Shaping a small helical binder against GroES

How can a rigid bundle of helices hold a surface that mixes greasy strands, charged side chains and a long loop? That is the problem posed by this site on GroES, the bacterial co-chaperonin. Its strands present L65, L90, A91 and V93 among charges such as E37 and K63, while the loop carries I25 and L27 between polar stretches. A binder has to cover the nonpolar groups without leaving buried charges unpaired.

The target sequence: MRIKPLGDRVVIKRLEAEEKTKSGIVLPGSAKEKPQEAEIVAVGPGGLVDGKEVRMEVKVGDKVLFSKYSGTEVKLDGEEYTILRQNDILAIVE

The starting binder, 90 residues long: SEEERILEQIADTGEYLLERGSFRAFERFLERRVRLLRRLGVRDIARLLERFAERFQERLLSGELSEEEVEEVIREFRRVMERARRRLAQ

Structure prediction before any mutation:
């Protein structure tokens, strides 16, 4: 059974933190609050949300960055997911 | 303030994307943040970020940056973000 998000919500699954940097760069004084990587596993339909028309700009399979403390965590069948609003997504990686 | 929060997001996420070598994502992210800053009326800060992006655009998108060149871009981005913070505080 999969979560089907409503409105402008998306479902993400956090990715493992052990990816190598592609640039090979590690500088002292890294960002104060590092964003988290996740994969989009479900996307809501968009439409009228809070009186505004919202077009979904992400798709299932996209790798994204989001703020660490955004969204609501849920557990389904032993797997952890996070439900976000599209606006909580900072960037699509690739 | 909202502007301060946006600048910290730009600094944190932008640096992360550069460190990860996600240069296309960095360019798209920065472009969207610059547009947001213009809508908020902080045009001087948006222009600072635009100038940074223009200076490094071809090199970032080429995908052929040496490790030393990426380090230079990250250090320059940090300098630009510090200038932006100072202007916003004024």
């Amino acid at each position: 059974m999969r979560i089907k998000p409503l409105g402008d919500r998306v479902v993400i699954k956090r990715l493992e933190a052990e990816e190598k940097t592609k640039s090979g760069i590690v500088l002292p004084g890294s960002a104060k609050e590092k964003p988290q990587e996740a994969e989009i596993v479900a996307v809501g339909p968009g439409g009228l949300v809070d009186g505004k028309e919202v077009r979904m700009e992400v798709k299932v399979g996209d790798k994204v960055l989001f703020s660490k403390y955004s969204g609501t965590e849920v557990k389904l069948d032993g797997e952890e997911y996070t439900i976000l609003r599209q606006n909580d997504i900072l960037a699509i990686v690739e | 303030s909202e502007e301060e929060r946006i600048l910290e997001q730009i600094a944190d996420t932008g640096e992360y994307l550069l460190e990860r070598g996600s240069f296309r994502a960095f360019e798209r992210f920065l472009e969207r943040r610059v547009r947001l800053l213009r809508r908020l009326g902080v045009r001087d800060i948006a222009r600072l970020l635009e100038r940074f992006a223009e200076r490094f655009q071809e090199r970032l998108l080429s995908g052929e940056l040496s490790e030393e060149e990426v380090e230079e871009v990250i250090r320059e981005f940090r300098r630009v973000m510090e200038r932006a913070r100072r202007r916003l505080a004024q």

Every structure and every verdict on binding here comes from computation, and none from measurement. Each mutant is made from the best design so far and compared with it. Swaps are always in the binder, and GroES residues are marked as the target's.

1. What does R20→Q/F29→Q/E67→L do? R20 forms a salt bridge with target E37 and a backbone hydrogen bond with target K22, F29 lies against target L90 and A91, and E67 rests on target I25. The mutant is expected to hurt binding, and it has no reliable modelled pose. Putting a polar amide on a greasy patch at position 29 is a plausible cause, though the swaps cannot be judged separately.

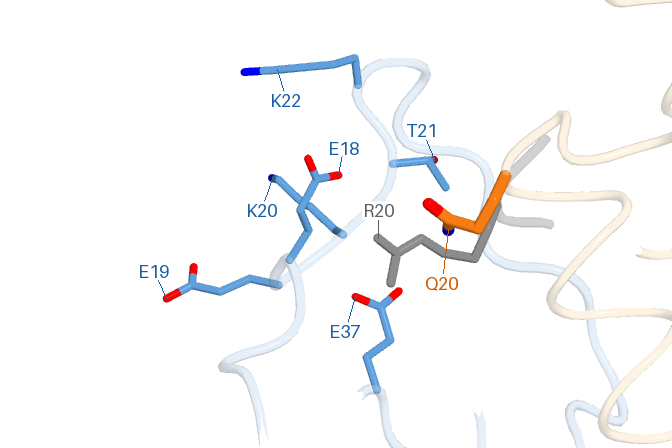
R20→Q near target K22 and E37, with the old side chain gray, the new one orange and target residues blue. Only one of the repeated predictions is pictured each time, with dashes for its possible hydrogen bonds; the description keeps to bonds found in a majority of the models.

2. How does S22→R fare alone? S22 sits in the loop after the binder's first helix and only grazes target V93. The predicted effect is negative. The complex is too uncertain to show what the arginine does, so the contacts offer no explanation.

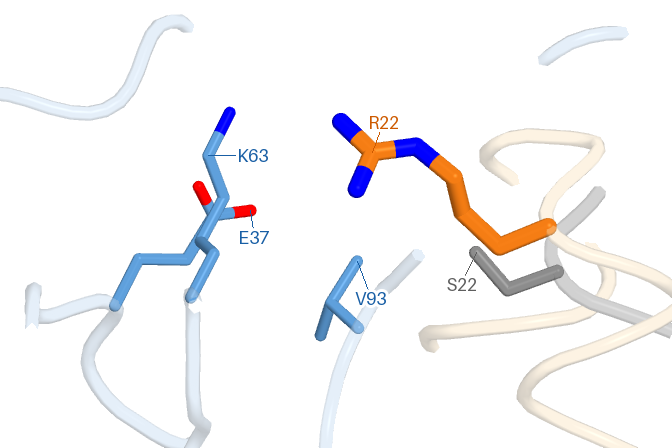
S22→R with target E37, K63 and V93.

3. What comes of E15→W/A25→S? E15, in helix 1, brushes target S30, and A25, in helix 2, lightly touches target I92 and V93. Predicted binding is about unchanged. W15 settles on target L27 and S30, S25 hydrogen-bonds to the backbone of target I92 and E94, and binder E19 reaches target L27. However, binder E19, E67 and R78 let go of target S23, I25 and L27 respectively, so gains and losses may cancel. The starting design stays.

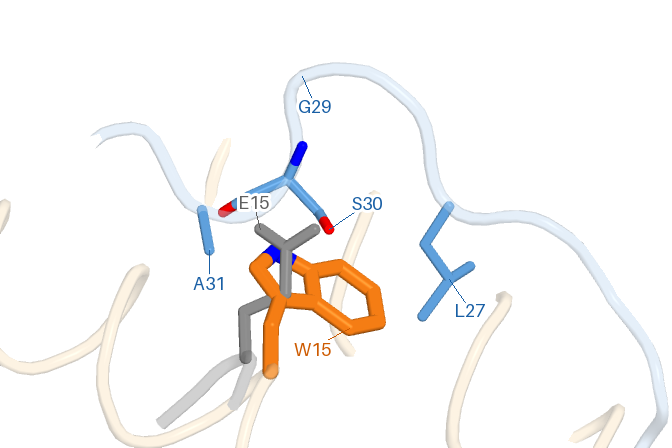
E15→W beside target L27, G29, S30 and A31.

4. Does V70→T matter? V70, in helix 4, leans on target S23 and I25. The swap is expected neither to help nor to hurt, and it is not kept. Threonine gives up S23 but still meets I25, probably because its branched shape resembles valine's.

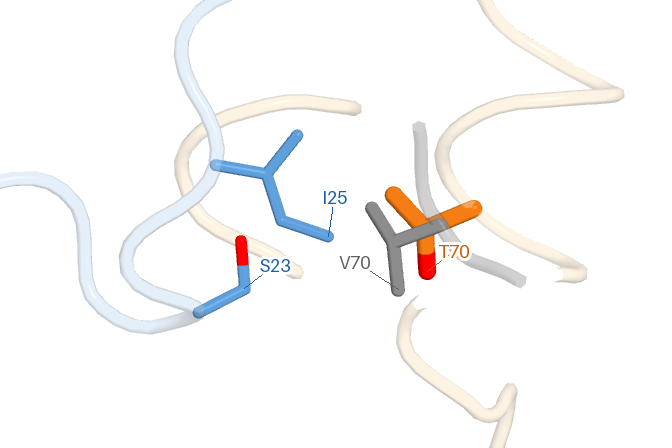
V70→T with target S23 and I25.

5. What about L18→V/R20→L/E67→I? L18 skims target S23, R20 holds target E37 and the backbone of K22, and E67 touches target I25. The predicted effect is roughly neutral, and the swaps are set aside. All the new side chains make only glancing contact, and binder E19, E71 and R78 lose contacts with the target loop. The contacts do not explain why this costs so little, but the R20 salt bridge appears dispensable in this combination.

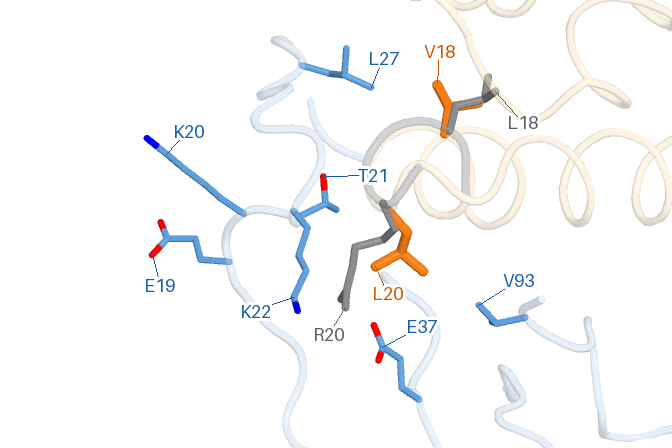
R20→L and L18→V near target T21, K22, L27, E37 and V93.

6. What follows from S22→R/I74→S? S22 is at the fringe of target V93, and I74, in helix 4, presses on target L27. The pair is predicted to diminish binding, and no trustworthy pose emerges. Since S22→R alone is also unfavorable in this background, the serine's share is unknown.

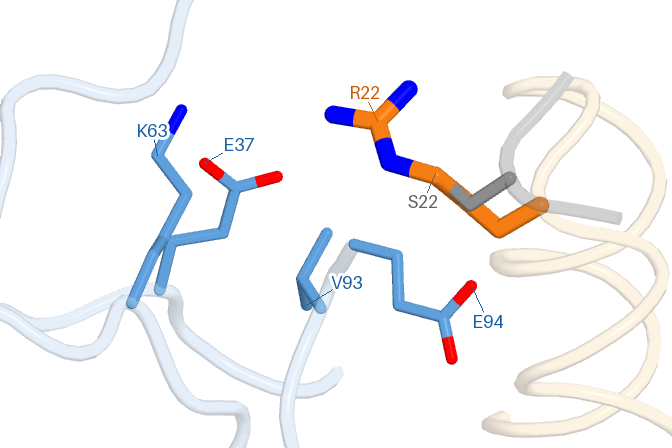
S22→R with target E37, K63, V93 and E94.

7. How does helix 1 respond to E15→R/Y16→A/E19→M? E15 grazes target S30, and the backbone of E19 hydrogen-bonds to target S23. Y16 lies across target P35, E37 and L65 and hydrogen-bonds to E37. These swaps are expected to hurt, and the binder's placement becomes uncertain. Tyrosine offers both a ring for packing and a hydroxyl for the acid, and alanine has neither. That makes it the natural suspect, although it is not tested alone.

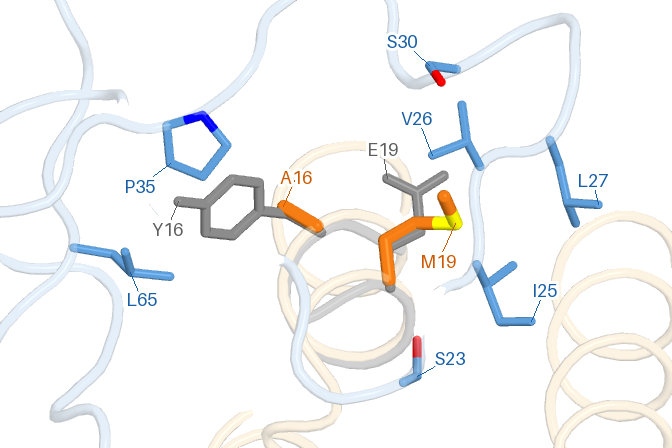
E19→M and Y16→A, laid onto the earlier design's pose, with target S23, L27, P35 and L65.

8. Where does S22→V/R32→D lead? S22 has a faint contact with target V93, and R32, in helix 2, has one with target E57. The predicted effect is negative, with no dependable pose to inspect. An aspartate facing E57 would set like charges together, which could contribute, as could the valine in the binder's loop.

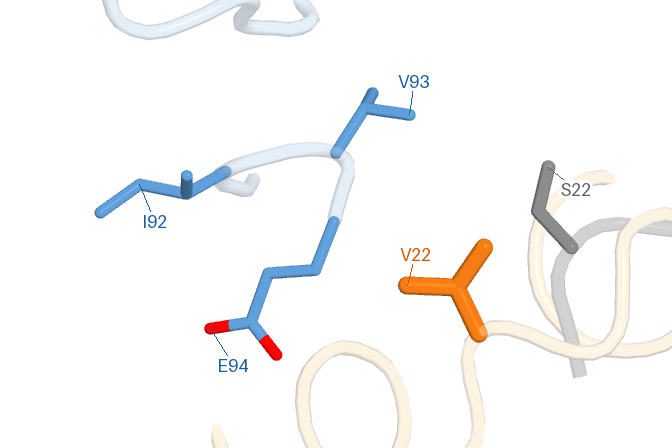
S22→V next to target I92, V93 and E94.

9. What is the effect of E19→M/A25→R/F29→V? E19 bonds through its backbone to target S23, A25 just reaches target I92 and V93, and F29 covers target L90 and A91. This mutant is predicted to diminish binding and cannot be placed with confidence. Arginine may crowd the space at 25, or valine may be too short at 29, but neither idea is isolated.

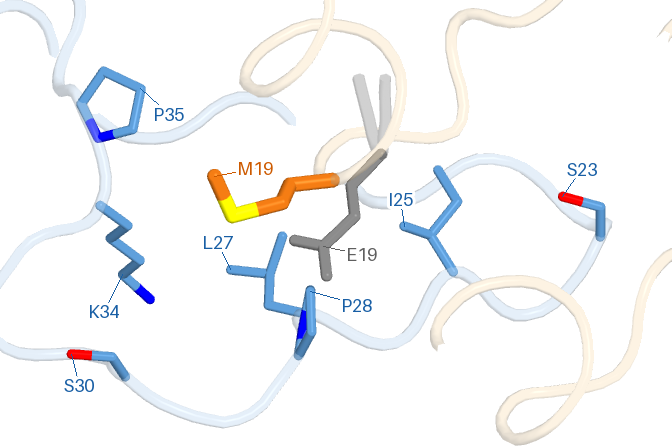
E19→M among target S23, I25, L27 and P35.

10. What happens with E15→W/R28→L/V34→A? E15 brushes target S30. In helix 2, R28 skims target I92 and E94, and V34 makes no lasting target contact. The combination is expected to help, and it becomes the best design so far. W15 lies on target G29 and S30, while L28 and A34 have no steady partner on GroES. Binder Y16 gains target K34, and binder E19 trades target S23 for L27, though binder E71 and R78 lose loop contacts. A broad indole ring could suit this stretch of small residues, but the same swap brings no net gain in mutant 3, so the credit belongs to the set.

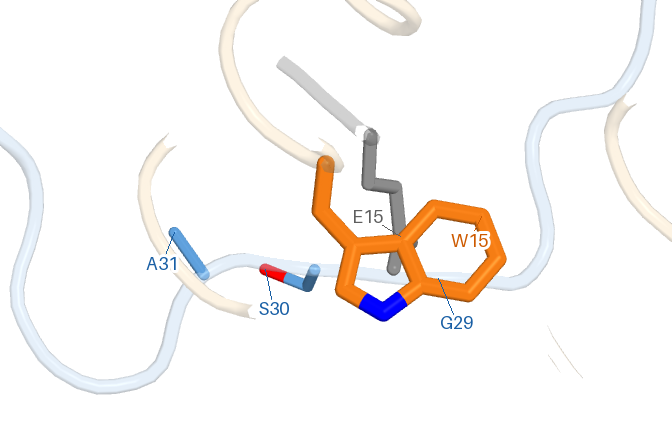
E15→W against target G29, S30 and A31.

11. What does R20→N do in this background? R20 now rests on target E37 and forms a salt bridge with it, while lying near the like charge of target K63. The swap is expected to hurt, and the pose is no longer reliable. Because leucine is tolerated in mutant 5, lost charge may not be the whole reason. Asparagine also lacks arginine's long aliphatic stem and is less suited to a helix.

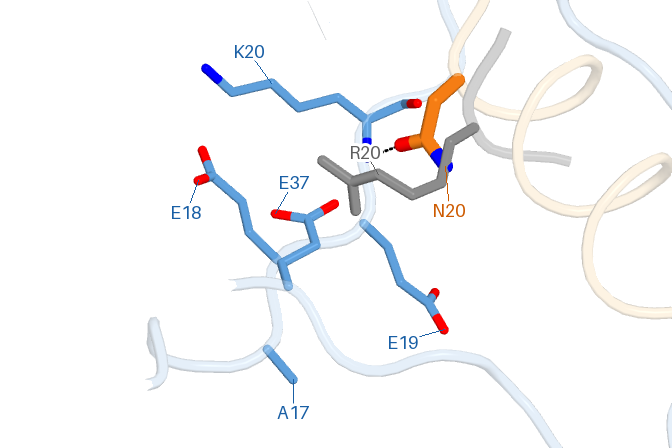
R20→N near target E18, K20 and E37.

12. How does helix 2 take F23→Y/A25→T/R32→H? F23 has no stable target contact, A25 grazes target I92, and R32 now forms a salt bridge with target E57. The predicted effect is negative, and the model gives no firm placement. Histidine is shorter than arginine and mostly uncharged, so it would probably lose the bridge, though the other swaps may matter too.

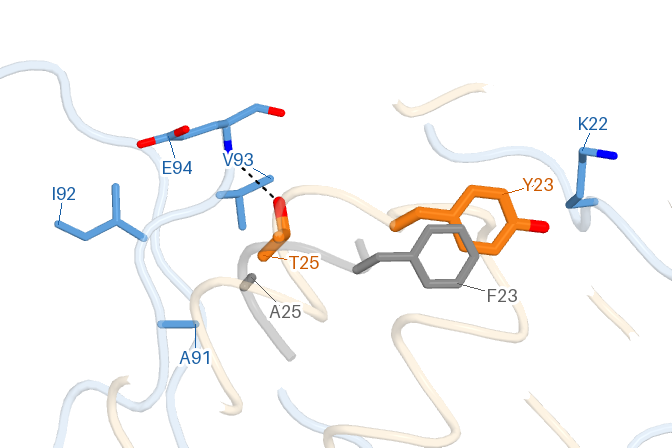
A25→T and F23→Y with target A91, I92, V93 and E94.

13. What difference does D12→E make? D12, in helix 1, nestles against target A31, K32 and E33 and hydrogen-bonds to the backbone of the last two. The swap is predicted to diminish binding, leaving the pose uncertain. The charge is the same, so reach is the likely issue: an extra methylene could carry the carboxylate past the backbone groups that aspartate meets.

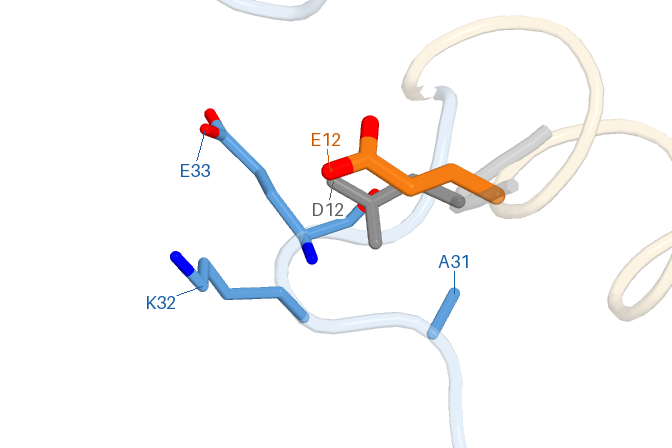
D12→E beside target A31, K32 and E33.

14. And F29→M? In the best design so far, the F29 ring sits on target L90. The predicted effect is positive, and this swap is carried forward. M29 rests on target A91, binder R33 gains hydrogen bonds to the backbone of target N87 and I89, and binder E19 recovers its bond to target S23. Methionine is still long and nonpolar, and its flexibility may let helix 2 seat better.

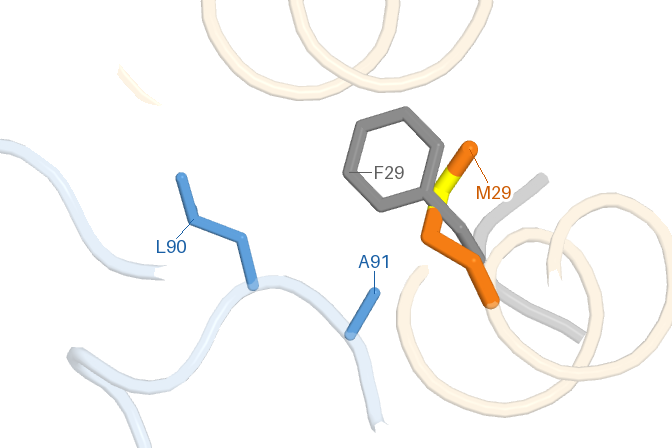
F29→M with target L90 and A91.

15. What is the result of L17→N? L17, in helix 1, sits against target L65. The swap is expected to hurt badly, and no credible pose remains. Leucine against leucine shields greasy surface from water, whereas asparagine would probably bury an amide with no hydrogen-bond partner.

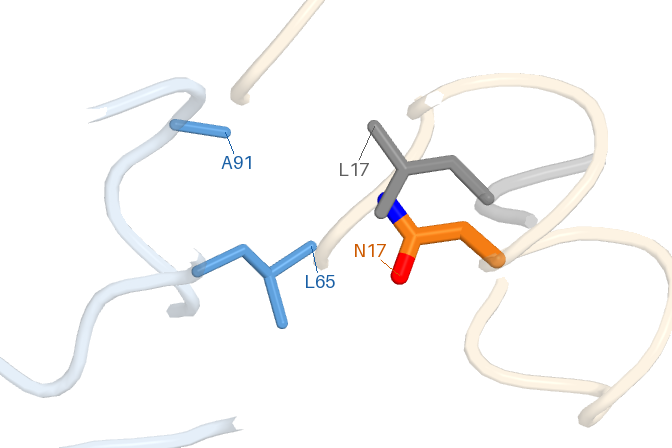
L17→N near target L65 and A91.

16. What happens when W15→E/M29→F restores two starting residues? W15 now spreads over target L27, P28 and S30, and M29 touches target A91. The mutant is predicted to diminish binding sharply, with no settled pose. Mutant 14 already favors methionine at 29, and replacing the indole with a charge probably adds to the loss. The remaining L28 and A34 appear insufficient by themselves.

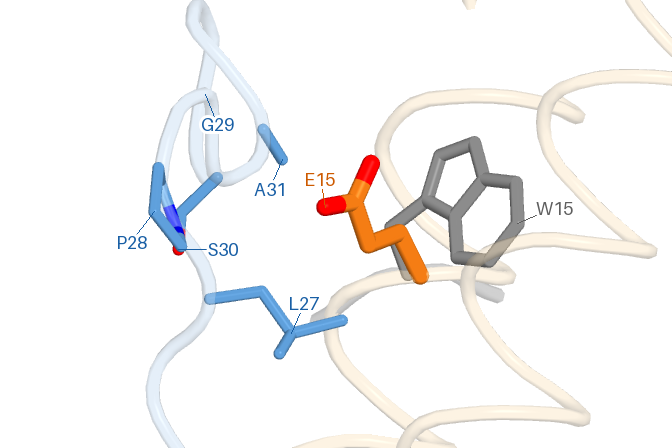
W15→E along target L27, P28, G29 and S30.

17. Does Q9→E change anything? Q9, early in helix 1, leans on target L90. The predicted effect is negative. E9 still touches L90 and adds target S67, and binder R24 gains a salt bridge with target E94. The added contacts do not explain the decline, but a full charge beside leucine may be costly to strip of water.

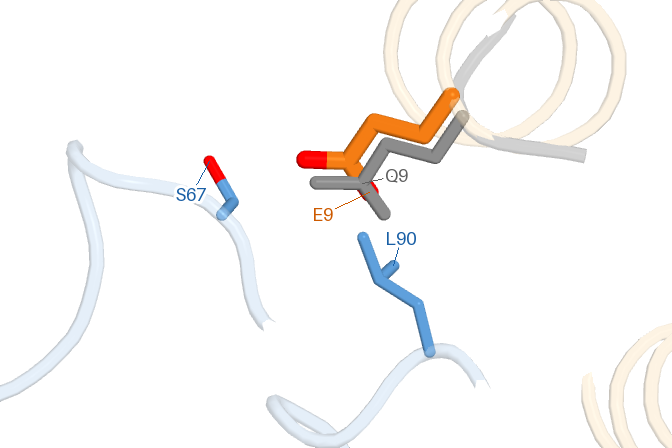
Q9→E with target S67 and L90.

18. What does S22→R/I74→S do in the present background? S22 now has no lasting target contact, and I74 lies on target I25, L27 and P28. The pair is predicted to boost binding greatly, and both swaps are kept. R22 forms a salt bridge with target E18 and rests on target V93, despite the nearby positive charge of target K63. S74 retains only P28, binder E67 gains target I25, and binder E19 loses its bond to target S23. The same pair is unfavorable in mutant 6, so the intervening swaps presumably create a setting that suits it. Neither swap is tested alone here.

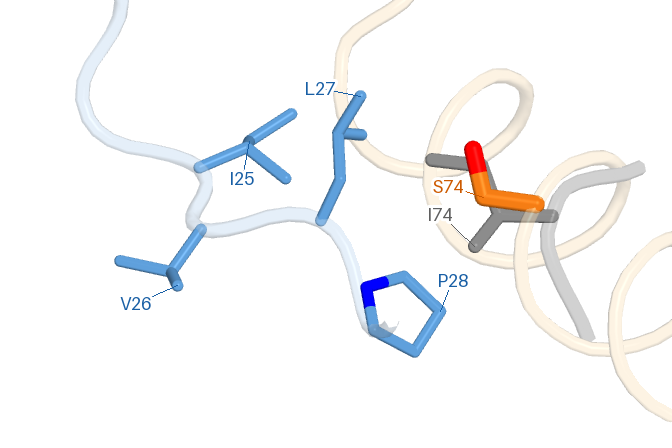
I74→S beside target I25, V26, L27 and P28.

The best design overall is mutant 18, carrying E15→W/S22→R/R28→L/F29→M/V34→A/I74→S. It is predicted to bind far better than the start, with a confidently modelled interface.

Its sequence: SEEERILEQIADTGWYLLERGRFRAFELMLERRARLLRRLGVRDIARLLERFAERFQERLLSGELSEEEVEEVSREFRRVMERARRRLAQ

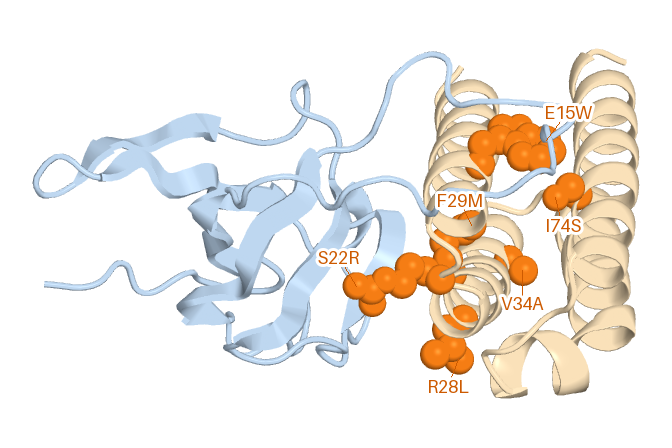
The final complex, with the target pale blue, the binder pale orange and side chains that differ from the start as orange spheres.

What, then, does this target want? The predictions favor a nonpolar center, with binder L17 on target L65, a flexible M29 on target A91, and a neutral Q9 beside T13 on target L90. Along helix 1, they favor the short D12 for the backbone of target K32 and E33. Less directly, they support aromatic rings, with W15 over target L27 to S30 and Y16 across target P35, E37 and L65.

Around that center, the final model pairs binder arginines with target acids: R22 with E18, R24 with E94, and R32 and R35 with E57. Binder R20 and R33 hydrogen-bond to target backbone. Helix 4 covers target I25 and P28 and seems more forgiving, accepting threonine at 70 in one setting and serine at 74 in another.

The predictions argue against asparagine at binder positions 17 and 20, against glutamate at 9 and 12, and more tentatively against stripping the ring from 16 or the positive charge from 32. They also favor retesting a rejected swap once the design has changed, since the same pair can be expected to hurt in one background and help in another.